# Side-chain replacements in a minibinder against an ABC transporter domain-containing protein

The target is an ABC transporter domain-containing protein.

Target sequence: MLEIENLHAGYRRVRVLHDVTLSVATGEAVGVLGPNGAGKTTLLRAIAGICSVYGGSIVLAGQALDGKPDHERAALGVAHVPEGRRVWPSLTVEENLMMGAWRLPSAERKRELHQLLDYVIDHFPRLRERLQARAAVLSGGEQQMLAIGRALMSKPRLLLVDEPSIGLAPIMVEAVMEALRRLRQNQDLSIILVEQRTQELIDLCDRIYILSRGRMIDAGRKREMLTREAIEAAYFEGR

Starting binder: SLHEEVEAKGQIVYSRLLRVLAKVPGEDIDKAGVAFLKILKISLAGDPDGEEAPKYFKEMLELMEKAEDNAEKALQ

Computed backbone of the complex, before any changes:
């Protein structure tokens, strides 16, 4: 599904990622663990087409993404959920979700909108209860679910999720992670989830990479081969 | 065709809306989203006159430029 080889990326002349290699199989959920400043957000932005790439390659389903702008990558099936629960506060929950369907070709959008809304809401029962509420009145966790749901309205092949648990109470973290786990039933959807803590990754992701100071310091350990202690030891040693 | 051009421009514009929303939340980008929602609703229901969508497109672009300018001032 996704192949990244020897990626160098950043912002203008500031290089953040150095020689990063990773892969994601079709239907696989891959975690990227690292502290703030490790380059997790830059990795997702490089895939989404909203930062500078200085070297290496990014290939999605046999198609090179290199040089394509973000809207063309979205047309190829990339959906990006940035940090910060960025929703349209004056729009209703339903209206926010509908905005995501703009990514669909016009005929498909007209044909499938309501069916797709129902599918997405089934993964987020809290949003179903509040469809006609303005997004401004949602809790942070509900806004996070809405941002993810909006991204799903484009029927992505690859979903990039940037620290969805940050700043959420534990009950809301679990609700968000449970929704992501249910999305795993769609075997055509691949996920990259970046987080700072192993607990958020270990139950969802098939493999976990460790990123430190812009370099991948672990080569994507399979979940069943990892304990929390082993992951944390590699994380602290790779600092 | 003209329809294909409007759809293509809409994809570029929607990506721009998302980038600005991620960076500079506020009233101007929120209003730009409302204008884009009107364009989306016209796309779904049809535009018998063919004049409504371009009007909201112009309004939305002006609001987005305003939001981007405010972001630049905040960085100074």
């Amino acid at each position: 599904m996704l192949e990244i080889e020897n990626l160098h990326a950043g912002y203008r002349r500031v290089r953040v990622l150095h020689d990063v290699t990773l892969s994601v199989a079709t239907g696989e959920a891959v975690g990227v663990l690292g502290p703030n400043g490790a380059g997790k957000t830059t990795l997702l932005r490089a895939i989404a087409g909203i930062c500078s790439v200085y070297g290496g390659s990014i290939v999605l389903a046999g198609q090179a993404l290199d040089g394509k702008p973000d809207h063309e990558r979205a047309a190829l099936g990339v959906a990006h959920v940035p940090e910060g629960r960025r929703v349209w506060p004056s729009l209703t929950v339903e209206e926010n979700l509908m905005m995501g369907a703009w990514r669909l070709p016009s005929a498909e959008r007209k044909r499938e909108l309501h069916q797709l809304l129902d599918y997405v809401i089934d993964h987020f029962p809290r949003l179903r209860e509040r469809l006609q509420a303005r997004a401004a009145v949602l809790s942070g966790g509900e806004q996070q679910m809405l941002a993810i749901g909006r991204a799903l309205m484009s029927k992505p092949r690859l979903l990039l999720v940037d620290e969805p648990s940050i700043g959420l109470a534990p009950i809301m973290v679990e609700a968000v992670m449970e929704a992501l786990r249910r999305l795993r039933q769609n075997q055509d959807l691949s996920i990259i989830l970046v987080e700072q803590r192993t607990q958020e990754l270990i139950d969802l992701c098939d493999r976990i990479y460790i990123l430190s100071r812009g370099r991948m310091i672990d080569a994507g350990r399979k979940r069943e081969m990892l304990t929390r202690e082993a992951i944390e030891a590699a994380y602290f040693e790779g600092r | 065709s003209l329809h294909e051009e409007v759809e293509a421009k809409g994809q570029i514009v929607y990506s721009r809306l998302l980038r600005v929303l991620a960076k500079v939340p506020g009233e101007d980008i929120d209003k730009a989203g409302v204008a884009f929602l009107k364009i989306l609703k016209i796309s779904l229901a049809g535009d018998p006159d063919g004049e409504e969508a371009p009007k909201y497109f112009k309004e939305m672009l002006e609001l987005m430029e305003k939001a981007e300018d405010n972001a630049e001032k905040a960085l100074q």

All structures and outcomes here come from computational prediction, and real binding may differ.

## The first helix and the target's Trp102 and Arg103

Round 1 introduced Q11I, L21I, D30S and F36I into the starting design, which served as the template, and predicted binding was much weaker. The binder's Gln11 had hydrogen-bonded to the target's Arg103 and Trp102 backbone, whereas isoleucine only pressed against the target's His71 and Trp102. Binder Ser30 kept just part of the aspartate's hold on the target's Pro89 and Ser90. Since Ile21 and Ile36 retained the old partners, the polar losses were the likelier cause.

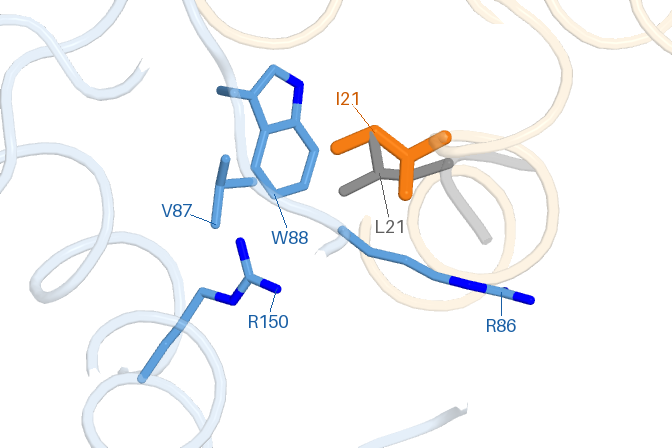
L21I beside the target's Arg86, Val87 and Trp88, with the old side chain gray, the new one orange and target residues blue. Throughout, dashed lines are the polar contacts of just the one model drawn; the text counts only contacts that most of the models share.

With E7K and S15K, the round 2 variant was expected to be a much weaker binder. The binder's Glu7 had formed a salt bridge with the target's Arg109, but lysine found no lasting partner. Binder Lys15 lay against the target's Asp70 and His71 without the serine's hydrogen bond to Arg103. Added positive charge probably suited this arginine-rich surface poorly.

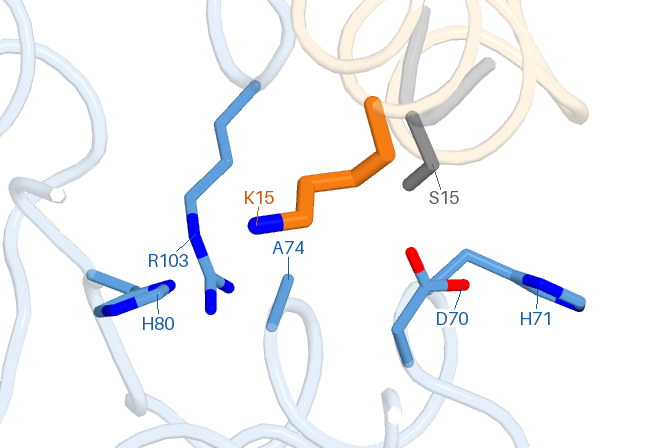
S15K near the target's Asp70, His71 and Arg103.

Round 3 combined E7D, Q11F, I29A and D30S, leaving predicted binding much weaker. The binder's Asp7 preserved the salt bridge to the target's Arg109 but no longer reached Trp102. Binder Phe11 covered the target's Trp102, Arg103 and Leu104 without the glutamine's hydrogen bonds, and binder Ser30 only grazed its former partners. The added nonpolar contact apparently did not compensate.

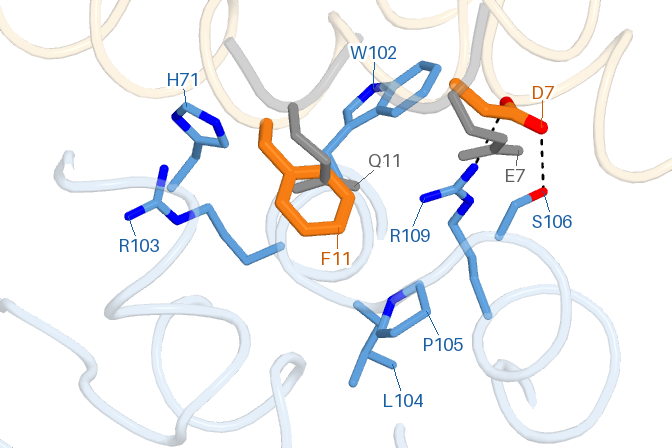
Q11F and E7D with the target's His71, Trp102, Arg103, Ser106 and Arg109.

E7G, L21W, D30G and G33L came together in round 4, and the result was expected to be a much weaker binder. No reliable bound arrangement emerged, so its contacts could not be read. The glycines removed acidic contact groups and may have loosened the helices, while binder Leu33 may have crowded a spot near the target's Trp88, Leu91 and Met99.

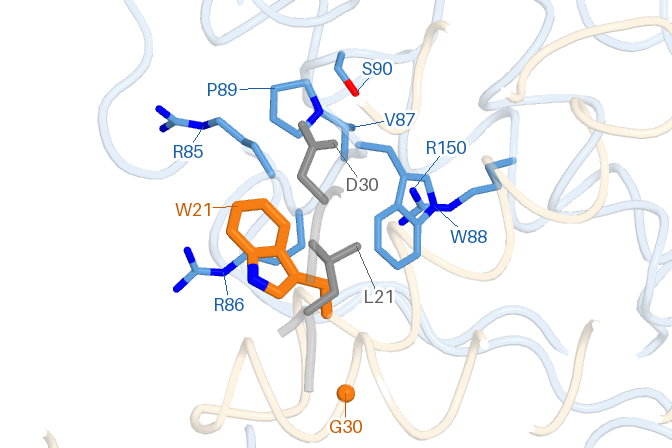
L21W and D30G, overlaid on the template's pose, by the target's Arg86, Trp88, Pro89 and Ser90.

## Along the target's loop from Arg86 to Leu91

In round 5, S15V, L21I, D30N and L37F made predicted binding much weaker. The binder's Asn30 still hydrogen-bonded to the target's Ser90, and binder Phe37 added contact with the target's Met98. However, binder Val15 had no hydroxyl to offer the target's Arg103, and binder Ile21 lost touch with the target's Val87. The unedited Gln11 also shed hydrogen bonds, so the effect may have spread along the first helix.

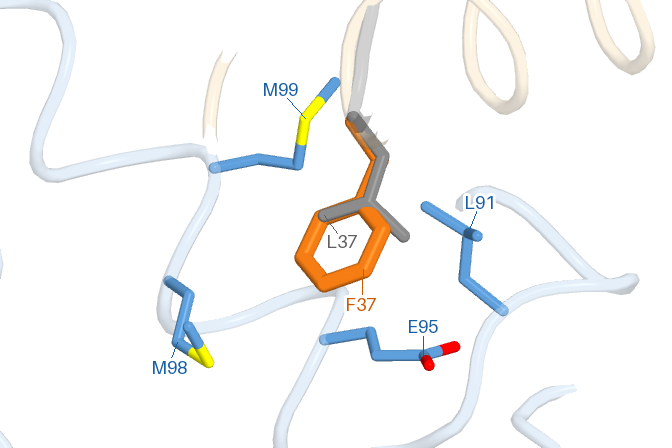
L37F among the target's Leu91, Glu95, Met98 and Met99.

Round 6 tested L18D, L21D, I29Y and F36L, and predicted binding was essentially unchanged. The binder's Asp18 formed a salt bridge with the target's Arg103, which leucine had only brushed, and binder Tyr29 settled against the target's Trp88. Binder Asp21 gave up the leucine's packing on the target's Arg86 to Trp88, while Leu36 kept the phenylalanine's partners. Gains and losses may have cancelled, and the template was retained.

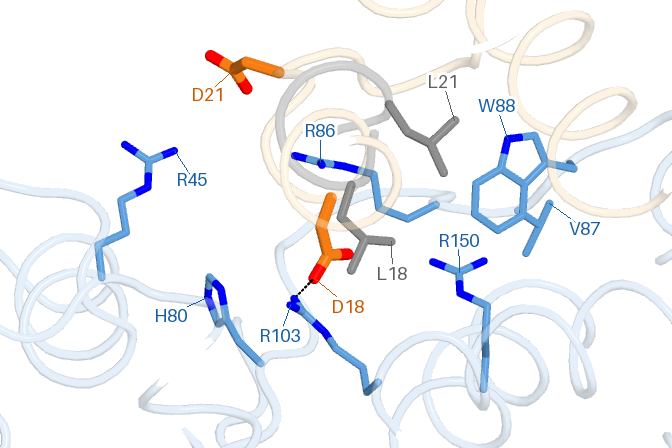
L18D and L21D near the target's Arg86, Trp88, Arg103 and Arg150.

The round 7 variant, carrying S15Y, L18V, A22V and I29M, was expected to be a much weaker binder. The binder's Val22 and Met29 gained packing against the target's Arg86 and Trp88, respectively, while Val18 stayed marginal. Binder Tyr15 reached the target's Ala74, but hydrogen bonding to the target's Arg103 vanished at both positions 15 and 11. A large ring may have disturbed that polar network.

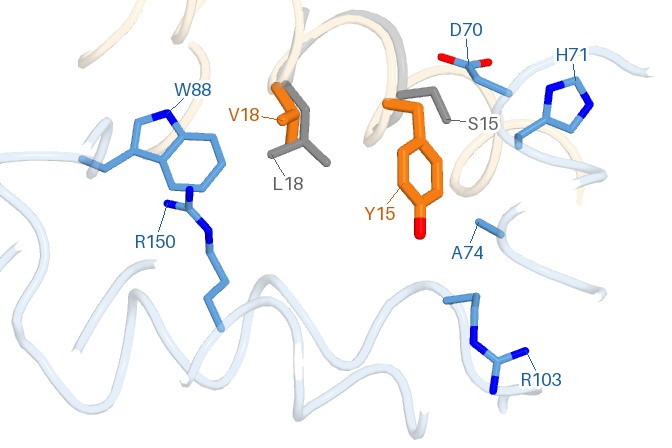
S15Y and L18V with the target's His71, Ala74, Trp88 and Arg103.

Predicted binding was much weaker after G10F, L21Y, V34I and L37M in round 8. The binder's Gly10 had made a backbone hydrogen bond to the target's Trp102, and phenylalanine substituted ring packing, perhaps obstructing the helix's close approach. Binder Tyr21 lost the target's Arg86, Ile34 changed little, and Met37 picked up the target's Met98. The binder's Ser43 also lost its hydrogen bond to the target's Arg109.

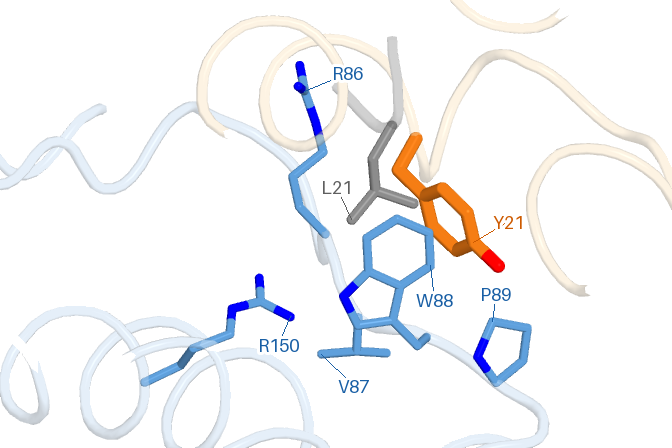
L21Y beside the target's Arg86, Val87 and Trp88.

Round 9 paired Q11M with P25W, and predicted binding was weaker. Methionine resembles glutamine in length but lacks its amide, and the binder's Met11 merely skimmed the target's Trp102 and Arg103. In the loop after the first helix, binder Trp25 rested on the target's Pro89, whereas proline had touched Arg86. The result again suggested that position 11 needed polar chemistry as well as reach.

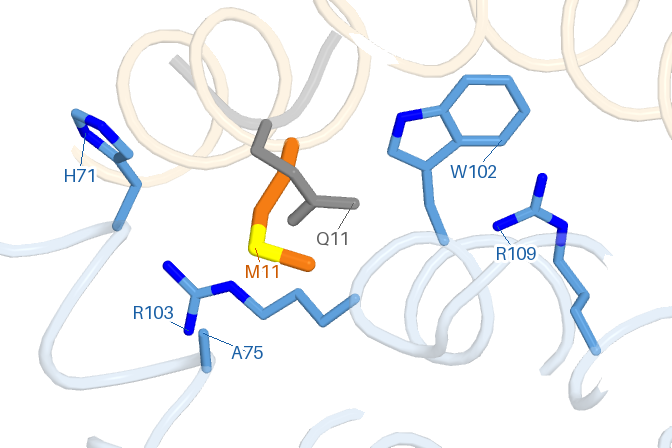
Q11M near the target's His71, Trp102 and Arg103.

## The second helix and its neighbors on the first

D30V and K41N, both on the second helix, gave a round 10 variant expected to be a much weaker binder. The binder's Val30 still touched the target's Pro89 but could not reproduce the aspartate's hydrogen bonds to Ser90. Binder Asn41, shorter than lysine and uncharged, lost the salt bridge to the target's Glu95. Either loss could have mattered.

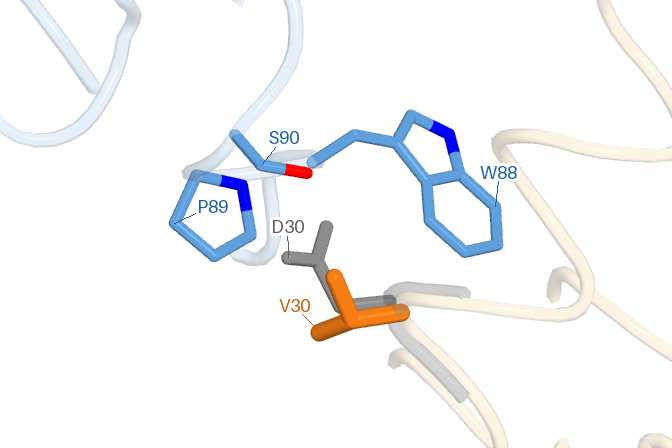
D30V beside the target's Trp88, Pro89 and Ser90.

For E7Q, L21E, L40V and S43P in round 11, predicted binding was much weaker. The binder's Glu21 gained a salt bridge with the target's Arg150, but binder Gln7 held the target's Arg109 by only a neutral hydrogen bond, and binder Val40 fell short of the target's Met98. Binder Pro43 abandoned the serine's contacts with the target's Trp102, Arg109 and Lys110. Proline disrupts helices, so it could have masked any benefit at position 21.

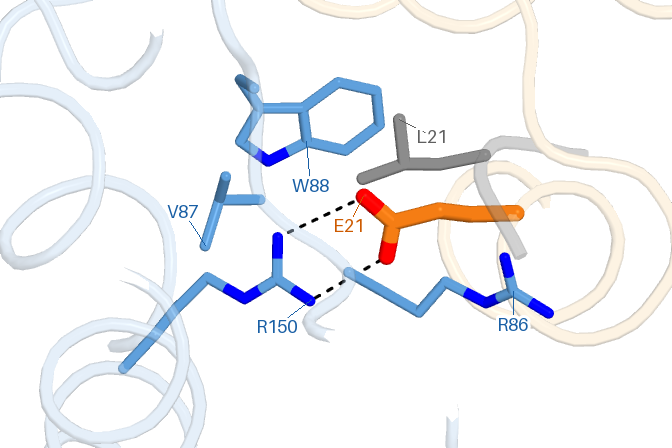
L21E with the target's Arg86, Trp88 and Arg150.

Round 12 brought in L2E, Y14F, L21Q and P25Q, and this design was expected to be a stronger binder. It became the template. The binder's Gln21 still lay along the target's Arg86 and Trp88 and added hydrogen bonds to Arg150 and the Val87 backbone, which leucine's side chain could not make. Binder Phe14 lost the tyrosine's hydrogen bond to the target's Met99 backbone but stayed among Met99, Trp102 and Arg103, also touching Gly100. Binder Gln25 met the target's Arg86 as proline had, and Glu2 stayed clear of the interface. Gln21 offered a plausible explanation, although no replacement was tested alone.

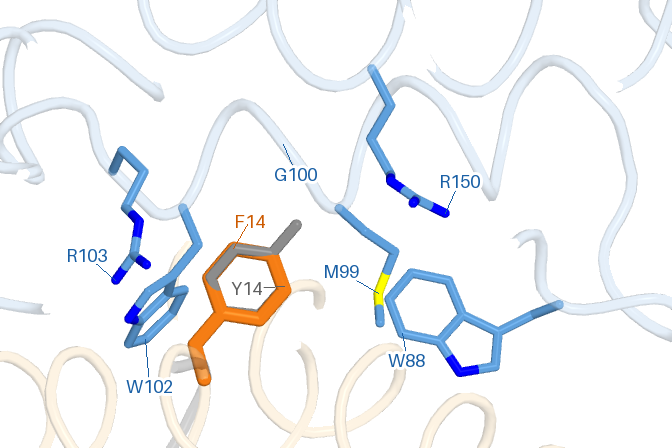
Y14F among the target's Met99, Gly100, Trp102 and Arg103.

Q21Y, D30V, L37Y and G46W followed in round 13, with much weaker predicted binding than the new template. The binder's Tyr21 lost the hydrogen bond to the target's Arg150, and binder Val30 lost those to the target's Ser90. Binder Tyr37 extended to the target's Met98, while Trp46 found no partner. The binder also shifted on the target, possibly to accommodate the larger rings, and its Glu7 salt bridge broke.

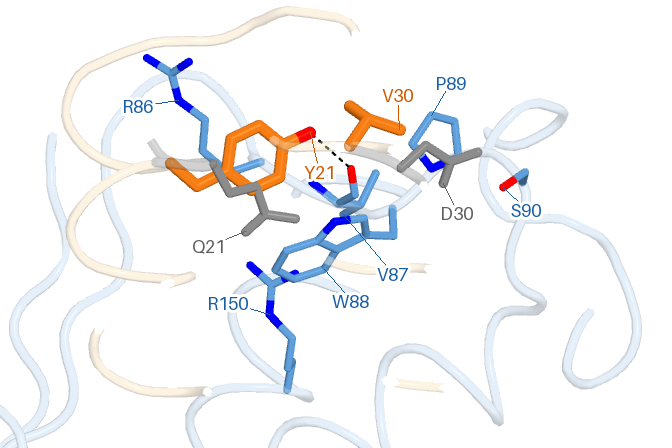
Q21Y and D30V along the target's Arg86, Val87, Trp88, Pro89 and Ser90.

The round 14 pair, L17A and A22Y, was expected to yield a much weaker binder. Alanine at binder position 17 withdrew most of the leucine's contact with the target's Trp88. Binder Tyr22 packed against the target's Pro82 and Arg86 but lost the backbone hydrogen bond to Arg86 that both alanine and valine had allowed. The ring may have been too large there.

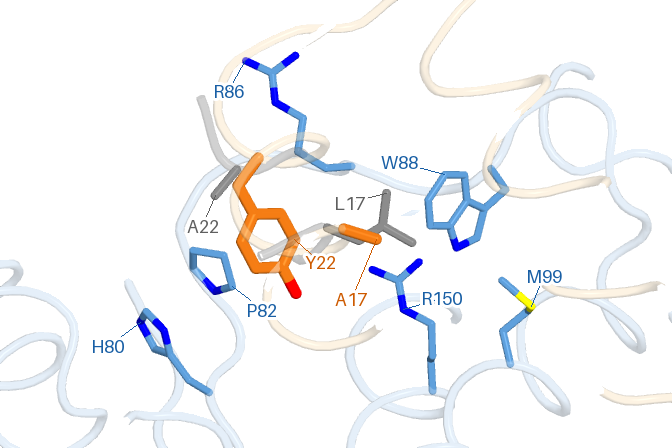
A22Y and L17A near the target's Pro82, Arg86 and Trp88.

When round 15 added I29A and L37H, predicted binding was stronger, and both replacements entered the template. The binder's His37 touched the same target residues as leucine: Leu91, Glu95 and Met99. A partly polar ring might suit this boundary between acidic and nonpolar groups, though no new bond appeared. Binder Ala29 lost a backbone hydrogen bond to the target's Trp88, while binder Phe14 gained packing there. The contacts did not clearly explain the improvement.

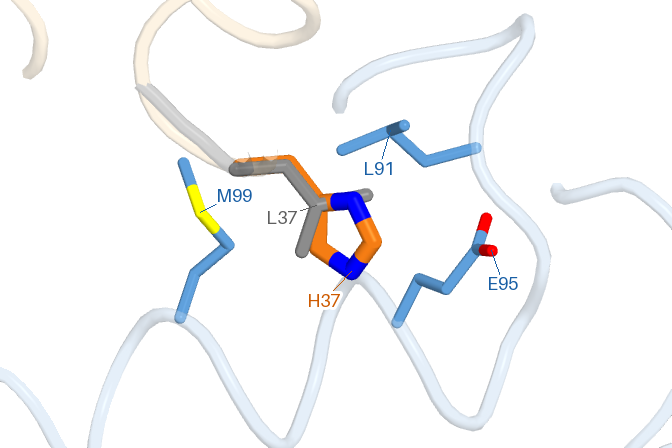
L37H beside the target's Leu91, Glu95 and Met99.

## The middle of the first helix, from the target's Trp88 to Asp70

Round 16 made F14G and Q25G, and the variant was expected to be a much weaker binder, with no dependable placement on the target. The binder's Phe14 had filled the space among the target's Trp88, Met99, Trp102 and Arg103, whereas binder Gln25 had hardly touched anything. Losing the ring and putting flexible glycine in mid-helix was the more probable cause.

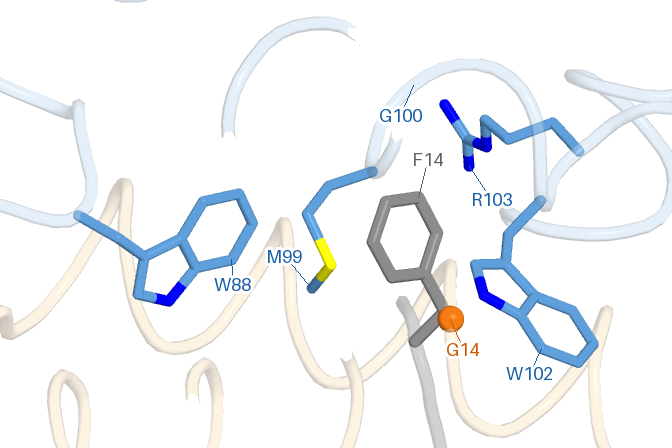
F14G amid the target's Trp88, Met99, Trp102 and Arg103.

Predicted binding fell to a much weaker level with R19Q, G46M, E52D and A71S in round 17. The binder's Gln19 stayed against the target's Ile50, but the arginine's salt bridge to Asp70 became a neutral hydrogen bond. Binder Met46 lost the glycine's backbone hydrogen bond to the target's Lys110. The other replacements lay on the third helix without target contacts, so any effect they had was presumably indirect.

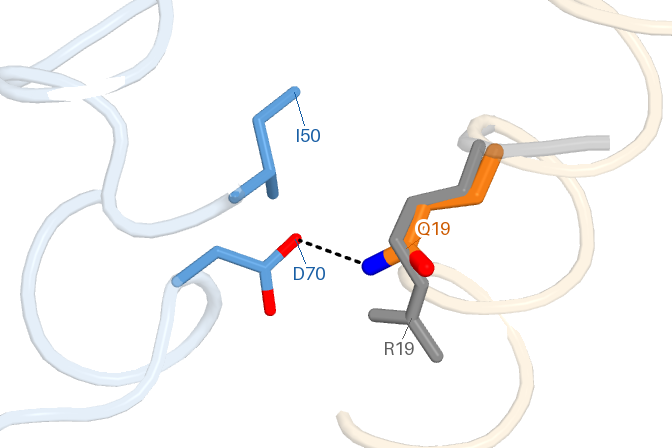
R19Q with the target's Ile50 and Asp70.

In round 18, F14Y and S15G led to much weaker predicted binding. The binder's Tyr14 kept the phenylalanine's packing and recovered its hydrogen bond to the target's Met99 backbone. Binder Gly15 lost the serine's contacts with the target's His71 and Arg103, and binder Gln11 loosened its hold on Arg103. Glycine looked the likelier cause, but the pair was not separated.

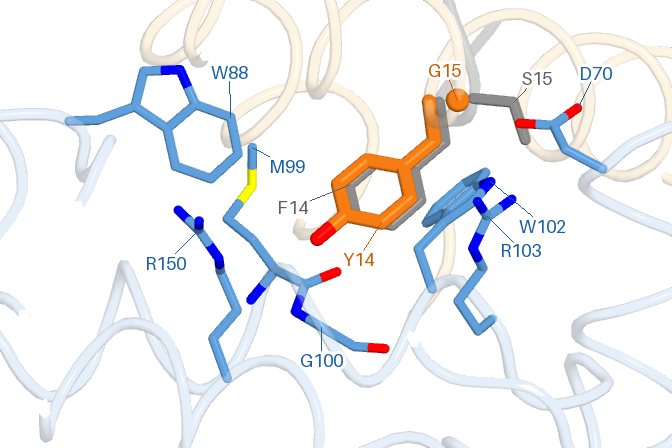
F14Y and S15G near the target's Asp70, Trp88, Met99, Trp102 and Arg103.

## The whole interface

The best design was the round 15 template, carrying L2E, Y14F, L21Q, P25Q, I29A and L37H. It was expected to be a much stronger binder than the starting design, and its interface was modelled with confidence.

Final sequence: SEHEEVEAKGQIVFSRLLRVQAKVQGEDADKAGVAFHKILKISLAGDPDGEEAPKYFKEMLELMEKAEDNAEKALQ

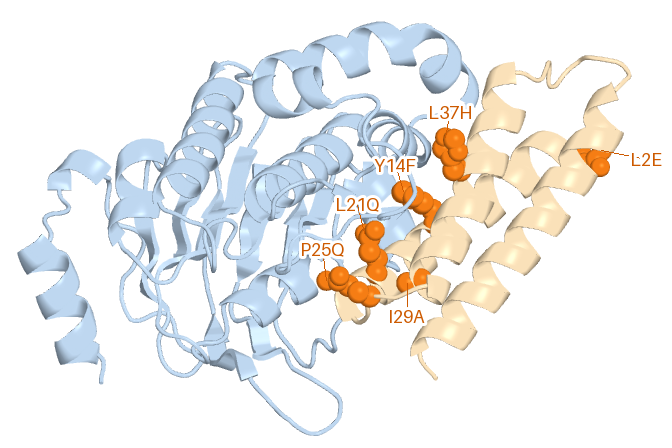
The whole final complex, with the target pale blue, the binder pale orange and side chains that differ from the start as orange spheres.

Because replacements always came in groups, the preferences of single positions remained inferences. The predictions favored a nonpolar center, with an aromatic ring at binder position 14 and hydrophobic side chains at 36, 39 and 40, covering the target's Trp88, Met98, Met99 and Trp102.

Around it, they favored matched polar groups. The binder's Gln11 and Ser15 engaged the target's Arg103, Gln21 its Val87 backbone and Arg150, and Asp30 its Ser90. Charge pairs joined binder Glu7 to target Arg109 and binder Arg19 to target Asp70, while binder Ser43 bonded to target Arg109 and Lys110. Histidine fitted at binder position 37, and small residues were retained at 10, 22 and 46, where the backbone made hydrogen bonds.

The predictions disfavored designs that traded these polar groups for hydrophobic bulk, put large rings at the small positions, placed lysines near the target's arginines, or introduced glycine or proline into the contacting helices.